# Fitting an antibody to a VgrG-family protein

How can antibody loops grip a surface made largely of β-strands? Its greasy side chains need cover, its backbone needs hydrogen-bond partners, and its charges need water or an opposite charge. The target posing this problem is a VgrG/Pvc8-family contractile injection system protein from Aeromonas salmonicida.

Target sequence: MAQSTGLQFTVKVGALADSTFVVASFKLEEGLNRPFNLKLEVASHQPDIDFGAVLDQPCELLVWYNGELQRRVCGVVSEFAQGDSGFRRTRYSLEVKPALWRLSLRQ

Starting antibody Fv: VH: QVQLVQSGAEVKKPGSSVKVSCKASGGSLRDHLVSWVRQAPGQGLEWMGGILLIFGVTNYAQKFQGRVTITADESTSTAYMELSSLRSEDTAVYYCARDISSPLGTFDIWGQGTMVTVSS VL: DIQMTQSPSTLSASVGDRVTITCRASRDDVIFAAWYQQKPGKAPKLLIYLADTLQSGVPSRFSGSGSGTEFTLTISSLQPDDFATYYCQQTGRSYNVTFGGGTKVEIK

In silico complex, binder last:
Amino acid sequence: MAQSTGLQFTVKVGALADSTFVVASFKLEEGLNRPFNLKLEVASHQPDIDFGAVLDQPCELLVWYNGELQRRVCGVVSEFAQGDSGFRRTRYSLEVKPALWRLSLRQ
Amino acid sequence: QVQLVQSGAEVKKPGSSVKVSCKASGGSLRDHLVSWVRQAPGQGLEWMGGILLIFGVTNYAQKFQGRVTITADESTSTAYMELSSLRSEDTAVYYCARDISSPLGTFDIWGQGTMVTVSS
Amino acid sequence: DIQMTQSPSTLSASVGDRVTITCRASRDDVIFAAWYQQKPGKAPKLLIYLADTLQSGVPSRFSGSGSGTEFTLTISSLQPDDFATYYCQQTGRSYNVTFGGGTKVEIK
Repeated sequence: MAQSTGLQFTVKVGALADSTFVVASFKLEEGLNRPFNLKLEVASHQPDIDFGAVLDQPCELLVWYNGELQRRVCGVVSEFAQGDSGFRRTRYSLEVKPALWRLSLRQ
Repeated sequence: QVQLVQSGAEVKKPGSSVKVSCKASGGSLRDHLVSWVRQAPGQGLEWMGGILLIFGVTNYAQKFQGRVTITADESTSTAYMELSSLRSEDTAVYYCARDISSPLGTFDIWGQGTMVTVSS
Repeated sequence: DIQMTQSPSTLSASVGDRVTITCRASRDDVIFAAWYQQKPGKAPKLLIYLADTLQSGVPSRFSGSGSGTEFTLTISSLQPDDFATYYCQQTGRSYNVTFGGGTKVEIK
């Protein structure tokens, strides 16, 4: 649980520790009659995070206020990329789609 | 090109309230953190709080908790800041600003500012 | 919560000088840092975000660096257009925003 006051954002990915990523930015793209797409930019003290620990894994973006959960966006990681290192952290990009996205890949 | 246009200057008496508007044109506020930052004459920048419209969540600086209310209307792409129980120390230029991408909190688009003067 | 101490508060320099402005956070809880330029009567302008990323349209003479509690804005060769007040900004783990006190750069 978040122990901070105010607004906080956390992200959980697969079996990775909850402290692995810090949310830098997100964009939730939604449309009439189409599945959501969540784009995340995150930072981690861990360089070279294994793609297999992230890709195709469950992912949750959680929004907290004063330790109380306000919103939850859940899906599976469809894309994962490692970006630049800066501010003593490595940046990563994730795309997250609804679980049903996997069914479309069989086509 | 997104622009933020704020309501005009106001002169207020101590003890009253002020509500400043901030309208986005050329884009939406829905996917952004919209914040309010004030600057008293000759002083630095002071963050007051912000609203993240997509989730309906506000965050206020501790100094302003209880006196400031930040709201928004998605249908008109307009954010509002209301400050109550005004004092002379609240005389300042009030800016709205939109972050570069939520929730990064670094502001690349700023309104023109609204001067609020509190005097007897 | 986090205090940002910016130094110096005022700086006089000549065109062509290398100028360095420093911000120090009261504790190591800063996630993101940014730098702004403000000219009289105008809204602030974003120069640097994520501590060292140059905003589009900002001249390359501006650079940012730092980690932990200490952040630096450098102007490699001061130009007449750089007369302004500069502010650092942090975003902490609670996503609250704090600005430094500002540095007024005066051209001799």

All structures and binding outcomes here are computed, not measured. Residues are numbered sequentially along each chain, rather than by an antibody scheme. Each variant is built on and compared with the current lead, the best design so far.

## Variant 1

What happens with heavy-chain Val57Pro and light-chain Asp52Tyr?

Result: The pair is predicted to destabilize the complex. Heavy-chain Val57, in CDR-H2, rests against target Leu7 and Gln70, while light-chain Asp52 only grazes the target. Proline may distort the loop, but the variant cannot be placed reliably, so neither substitution can be singled out.

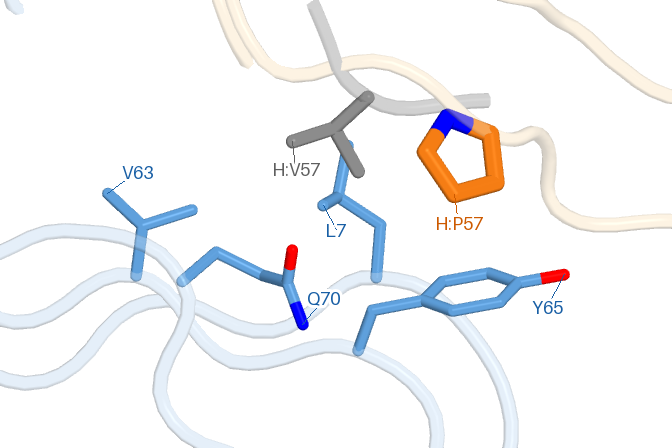
Heavy-chain Val57Pro near target Leu7, Val63, Tyr65 and Gln70, with the old side chain gray, the new one orange and the target blue. Throughout, dashed lines are the polar contacts of just the one model drawn; some don't hold up in repeat predictions, and the text doesn't count them.

## Variant 2

How do heavy-chain Asp31Asn and Pro103Glu fare?

Result: Predicted affinity is higher, and this becomes the current lead. Where Asp31 scarcely reached, Asn31 packs against target Lys27 and hydrogen-bonds to the Leu28 backbone, something its amide can do as a donor. Glu103 gives up proline's packing on target Phe9, Val23, Ser25 and Phe26. CDR-H3 seems to resettle: Ser102 loses its backbone bond to target Phe26, Ser101 gains one to Ser25, and Leu104 reaches Phe9. Either substitution could be responsible.

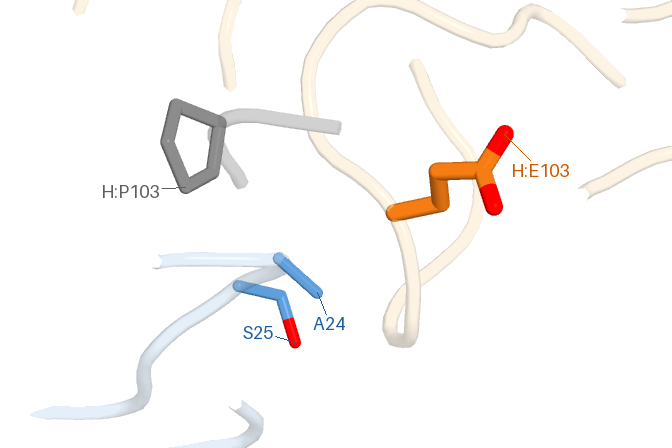
Heavy-chain Pro103Glu near target Ala24 and Ser25, with the old binder laid onto the new pose.

## Variant 3

What follows from heavy-chain Val57Ile and light-chain Ser94Asn?

Result: These are predicted to stabilize the complex, and both carry forward. Valine now touches target Tyr65 and Gln70; isoleucine, one carbon larger, also reaches Leu7. Neighboring heavy-chain Thr58 and Asn59 gain hydrogen bonds. Light-chain position 94 remains marginal, so a better fit at 57 is the likelier cause.

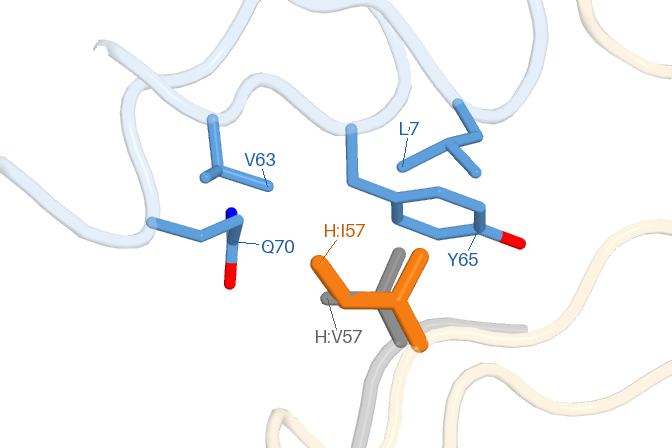
Heavy-chain Val57Ile beside target Leu7, Val63, Tyr65 and Gln70.

## Variant 4

What do heavy-chain Asn31Arg and Leu52Asn do?

Result: Predicted affinity falls sharply. No dependable pose emerges, so explanations are tentative. Arginine would replace Asn31's backbone-binding amide with a positive charge near target Lys27. Asparagine would put a polar group where Leu52 covers hydrophobic target Leu7, Phe9 and Phe26.

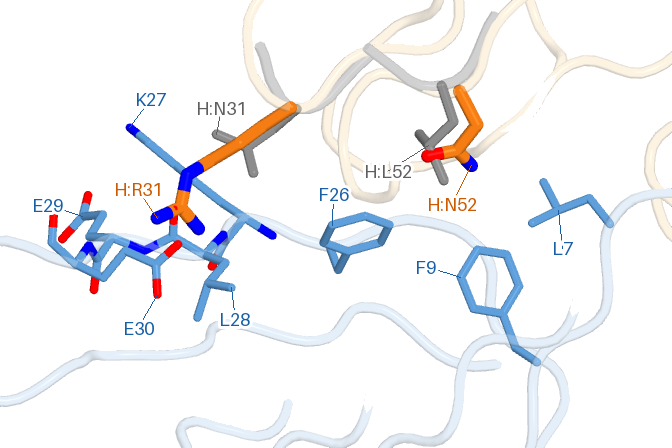
Heavy-chain Asn31Arg and Leu52Asn, laid onto the earlier pose, with target Leu7, Phe9 and Phe26 through Glu30.

## Variant 5

How does the complex respond to heavy-chain Phe55Met and Glu103Ser?

Result: It is predicted to be strongly destabilized. Methionine keeps phenylalanine's contacts with target Phe26, Val63 and Arg71, though without the flat ring. In the current lead, Glu103 has come to form a salt bridge with target Arg91; serine trades this for packing and a hydrogen bond at Phe26. Losing the ring, the charge or both may be costly.

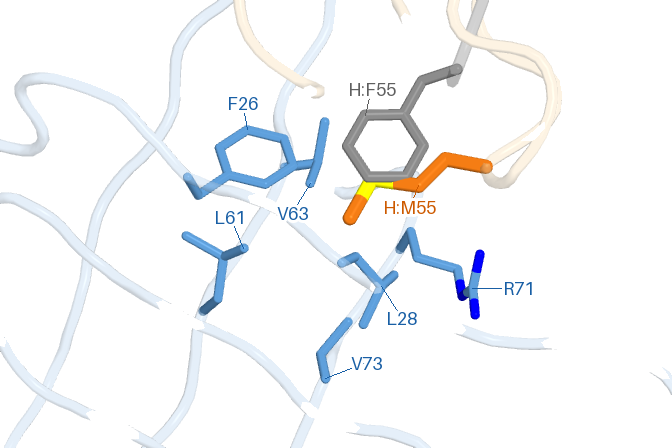
Heavy-chain Phe55Met among target Phe26, Leu28, Leu61, Val63, Arg71 and Val73.

## Variant 6

What is the effect of heavy-chain Ser102Gln and light-chain Arg93Thr?

Result: Predicted affinity holds about level, and the current lead stays. Gln102 keeps serine's backbone bond to target Arg91 and adds one to Ser25, bonds that need no particular side chain. Light-chain position 93 only brushes target Leu7 and Gln8 either way.

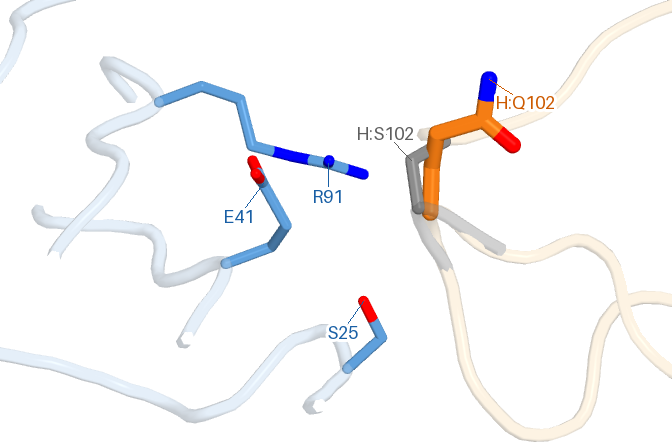
Heavy-chain Ser102Gln with target Ser25, Glu41 and Arg91.

## Variant 7

What comes of heavy-chain Leu104Phe and light-chain Phe32Ala?

Result: A more stable complex is predicted, making this the current lead. Phe104 keeps leucine's backbone bond to target Ala24 and its packing on Phe9, Ser25 and Phe26, now with an aromatic ring that may suit the two phenylalanines. Light-chain Ala32 abandons the old ring's contact with target Ala24, perhaps making room. The contacts alone do not explain the gain.

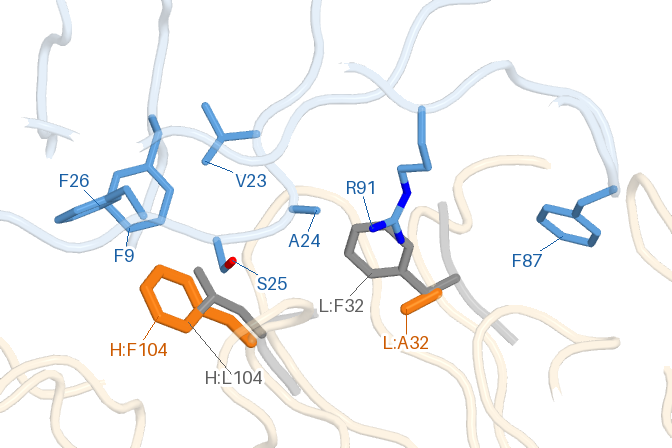
Heavy-chain Leu104Phe and light-chain Phe32Ala with target Phe9, Val23 through Phe26, Phe87 and Arg91.

## Variant 8

How do heavy-chain Thr58Arg and light-chain Arg93Gly compare?

Result: Predicted affinity is essentially unchanged, so neither is kept. Arg58 makes a backbone bond to target Tyr65, which threonine only skims. Glycine removes a positive charge that now lies near target Arg89. Both look helpful, yet bring no net benefit.

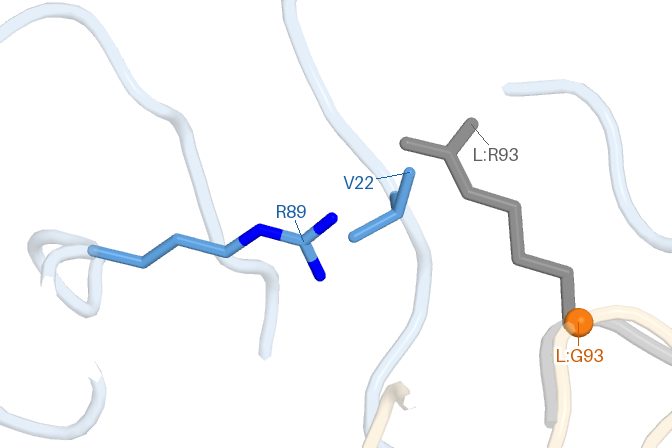
Light-chain Arg93Gly near target Val22 and Arg89.

## Variant 9

What happens with heavy-chain Arg30Phe and Phe104Tyr, plus light-chain Asn94Gln?

Result: The trio is predicted to destabilize the complex greatly. Phe30 forfeits arginine's salt bridge with target Glu30 and hardly touches Leu28. Tyr104 retains the ring's contacts and adds a hydrogen bond to the target Phe26 backbone, while light-chain Gln94 gains packing on target Gln8. The lost salt bridge is the obvious suspect, though burying tyrosine's hydroxyl could also cost.

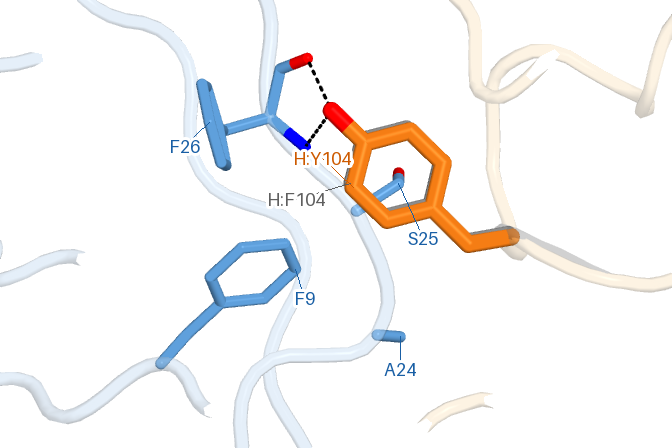
Heavy-chain Phe104Tyr against target Phe9, Ala24, Ser25 and Phe26.

## Variant 10

What about heavy-chain Ser101Arg and Glu103Arg, with light-chain Asn94Asp?

Result: Predicted affinity is much lower. Arg101 loses serine's backbone bond to target Ser25 and crowds the like-charged Lys27. Arg103 exchanges the salt bridge to target Arg91 for one to Glu41, and light-chain position 94 stays peripheral. Two added arginines probably suit a patch bearing Lys27 and Arg91 poorly.

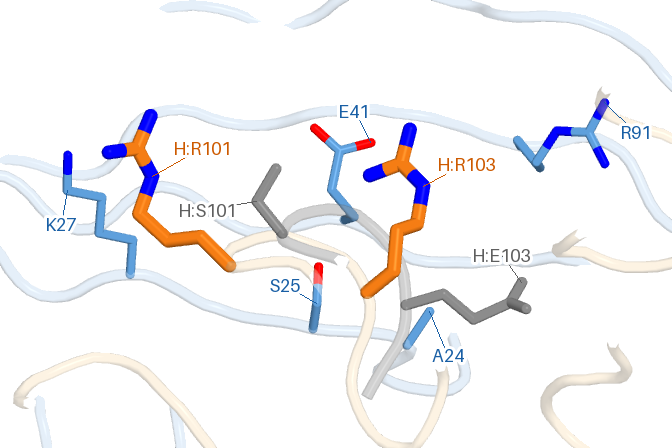
Heavy-chain Glu103Arg and Ser101Arg with target Ala24, Ser25, Lys27, Glu41 and Arg91.

## Variant 11

How do heavy-chain Ser101Ala and Ser102Met affect the complex?

Result: The prediction is a large loss of stability. Both serines bond through their backbones to target Ser25. Ala101 loses steady contact, while Met102 spreads over target Phe26, Lys27, Lys39, Leu40 and Glu41. Heavy-chain Phe104 also loses its backbone bond to target Ala24, suggesting that the loop shifts and extra packing cannot compensate.

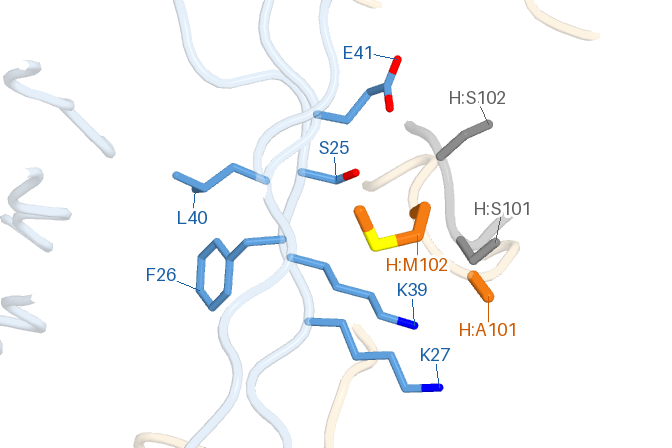
Heavy-chain Ser102Met and Ser101Ala with target Ser25, Phe26, Lys27, Lys39, Leu40 and Glu41.

## Variant 12

What follows from heavy-chain Leu52Ile and light-chain Tyr95Trp?

Result: Predicted affinity drops steeply. Isoleucine, branched nearer the backbone, keeps target Phe9 but loses Phe26. In CDR-L3, tryptophan still covers target Leu7 and Phe9 and adds Ala24, but loses tyrosine's hydrogen bond to the Val23 backbone, presumably for want of the hydroxyl. Either loss could matter.

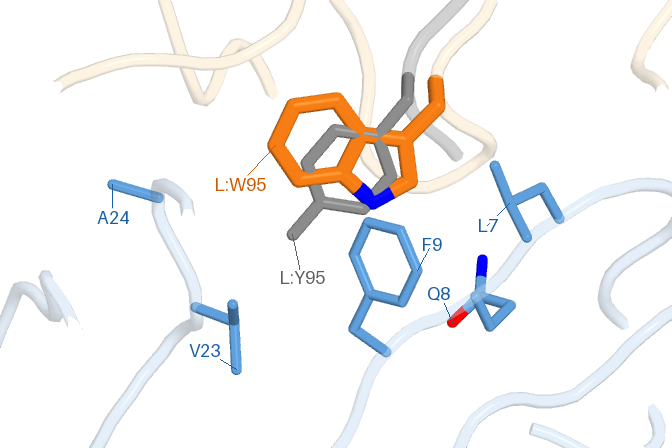
Light-chain Tyr95Trp beside target Leu7, Gln8, Phe9, Val23 and Ala24.

## Variant 13

What do heavy-chain Thr58Arg and light-chain Asn96Leu do?

Result: Predicted stability stays about the same, and the current lead stands. Position 58 only grazes target Tyr65 with either side chain, and light-chain position 96 makes no lasting contact before or after.

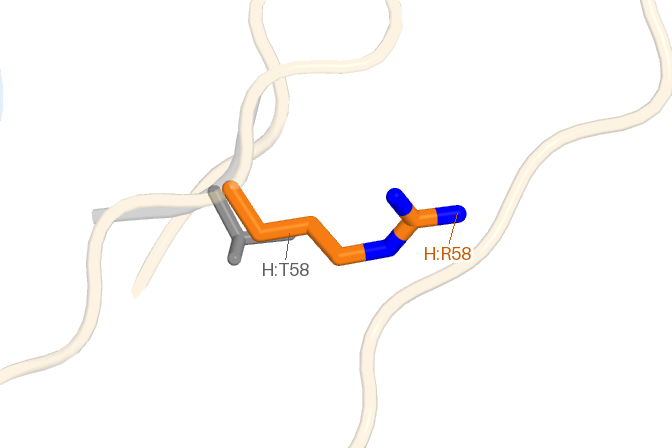
Heavy-chain Thr58Arg, with no target residue close enough to draw.

## Variant 14

What happens when heavy-chain Leu33Ile joins heavy-chain Thr58Arg and light-chain Asn96Leu?

Result: The combination is predicted to stabilize the complex, and all three carry forward. Only Leu33Ile separates this from variant 13, so it makes the difference in this background. Ile33 lightly touches target Leu7, where leucine had no steady contact, and Arg58 bonds through its backbone to target Tyr65. Such slight contact suggests an indirect effect, perhaps on loop positioning.

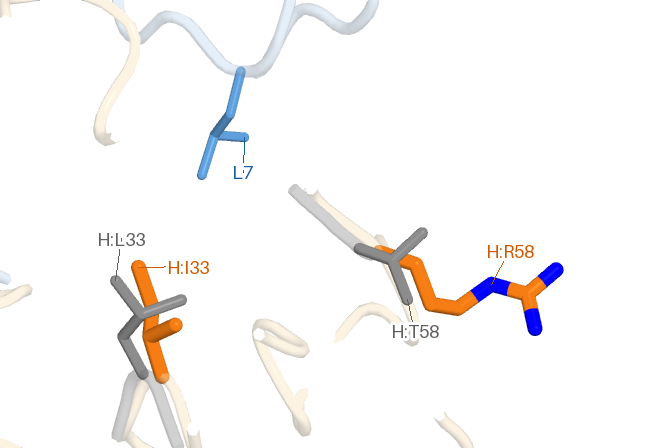
Heavy-chain Thr58Arg and Leu33Ile with target Leu7.

## Variant 15

How do light-chain Thr91Asn and Arg93Gly fare?

Result: There is little change in predicted affinity, and neither is kept. Position 91 stays off the target, and Gly93 again removes the charge near target Arg89. Light-chain Asn94 gains hydrogen bonds to target Thr5 and Leu7, but heavy-chain Glu103 loses its salt bridge to target Arg91. These effects may cancel.

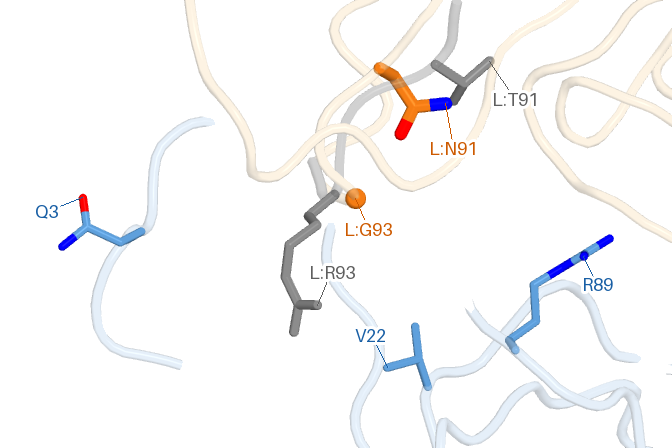
Light-chain Arg93Gly and Thr91Asn with target Gln3, Val22 and Arg89.

## The final design and what the target favors

Variant 14 is best overall, with a confidently modelled interface and far higher predicted affinity than the start. It carries heavy-chain Asp31Asn, Leu33Ile, Val57Ile, Thr58Arg, Pro103Glu and Leu104Phe, and light-chain Phe32Ala, Ser94Asn and Asn96Leu.

Final sequence: VH: QVQLVQSGAEVKKPGSSVKVSCKASGGSLRNHIVSWVRQAPGQGLEWMGGILLIFGIRNYAQKFQGRVTITADESTSTAYMELSSLRSEDTAVYYCARDISSEFGTFDIWGQGTMVTVSS VL: DIQMTQSPSTLSASVGDRVTITCRASRDDVIAAAWYQQKPGKAPKLLIYLADTLQSGVPSRFSGSGSGTEFTLTISSLQPDDFATYYCQQTGRNYLVTFGGGTKVEIK

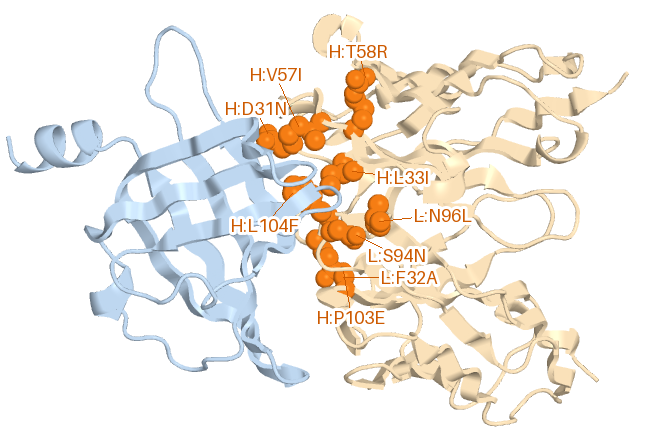
The final complex, target pale blue and binder pale orange, with side chains that differ from the start as orange spheres.

The predictions favor hydrophobic cover for target Leu7, Phe9, Phe26, Leu28 and Val63, supplied by heavy-chain Leu52, Ile54, Phe55, Ile57 and Phe104 and light-chain Tyr95. They also prefer isoleucine at heavy-chain 33.

Around that core, they favor hydrogen bonds from heavy-chain residues 101, 102 and 104 to target Ala24 and Ser25, and from heavy-chain Asn31 and light-chain Tyr95 to the target backbone. Charges are best matched locally: heavy-chain Arg30 with target Glu30, and heavy-chain Glu103 with target Arg91. Heavy-chain 58 and light-chain 93 and 96 appear tolerant.

Because substitutions came in groups, the warnings are inferences. The predictions argue against proline at heavy-chain 57, a polar or β-branched residue at heavy-chain 52, positive charge near target Lys27, and bulk gained at the expense of backbone hydrogen bonds.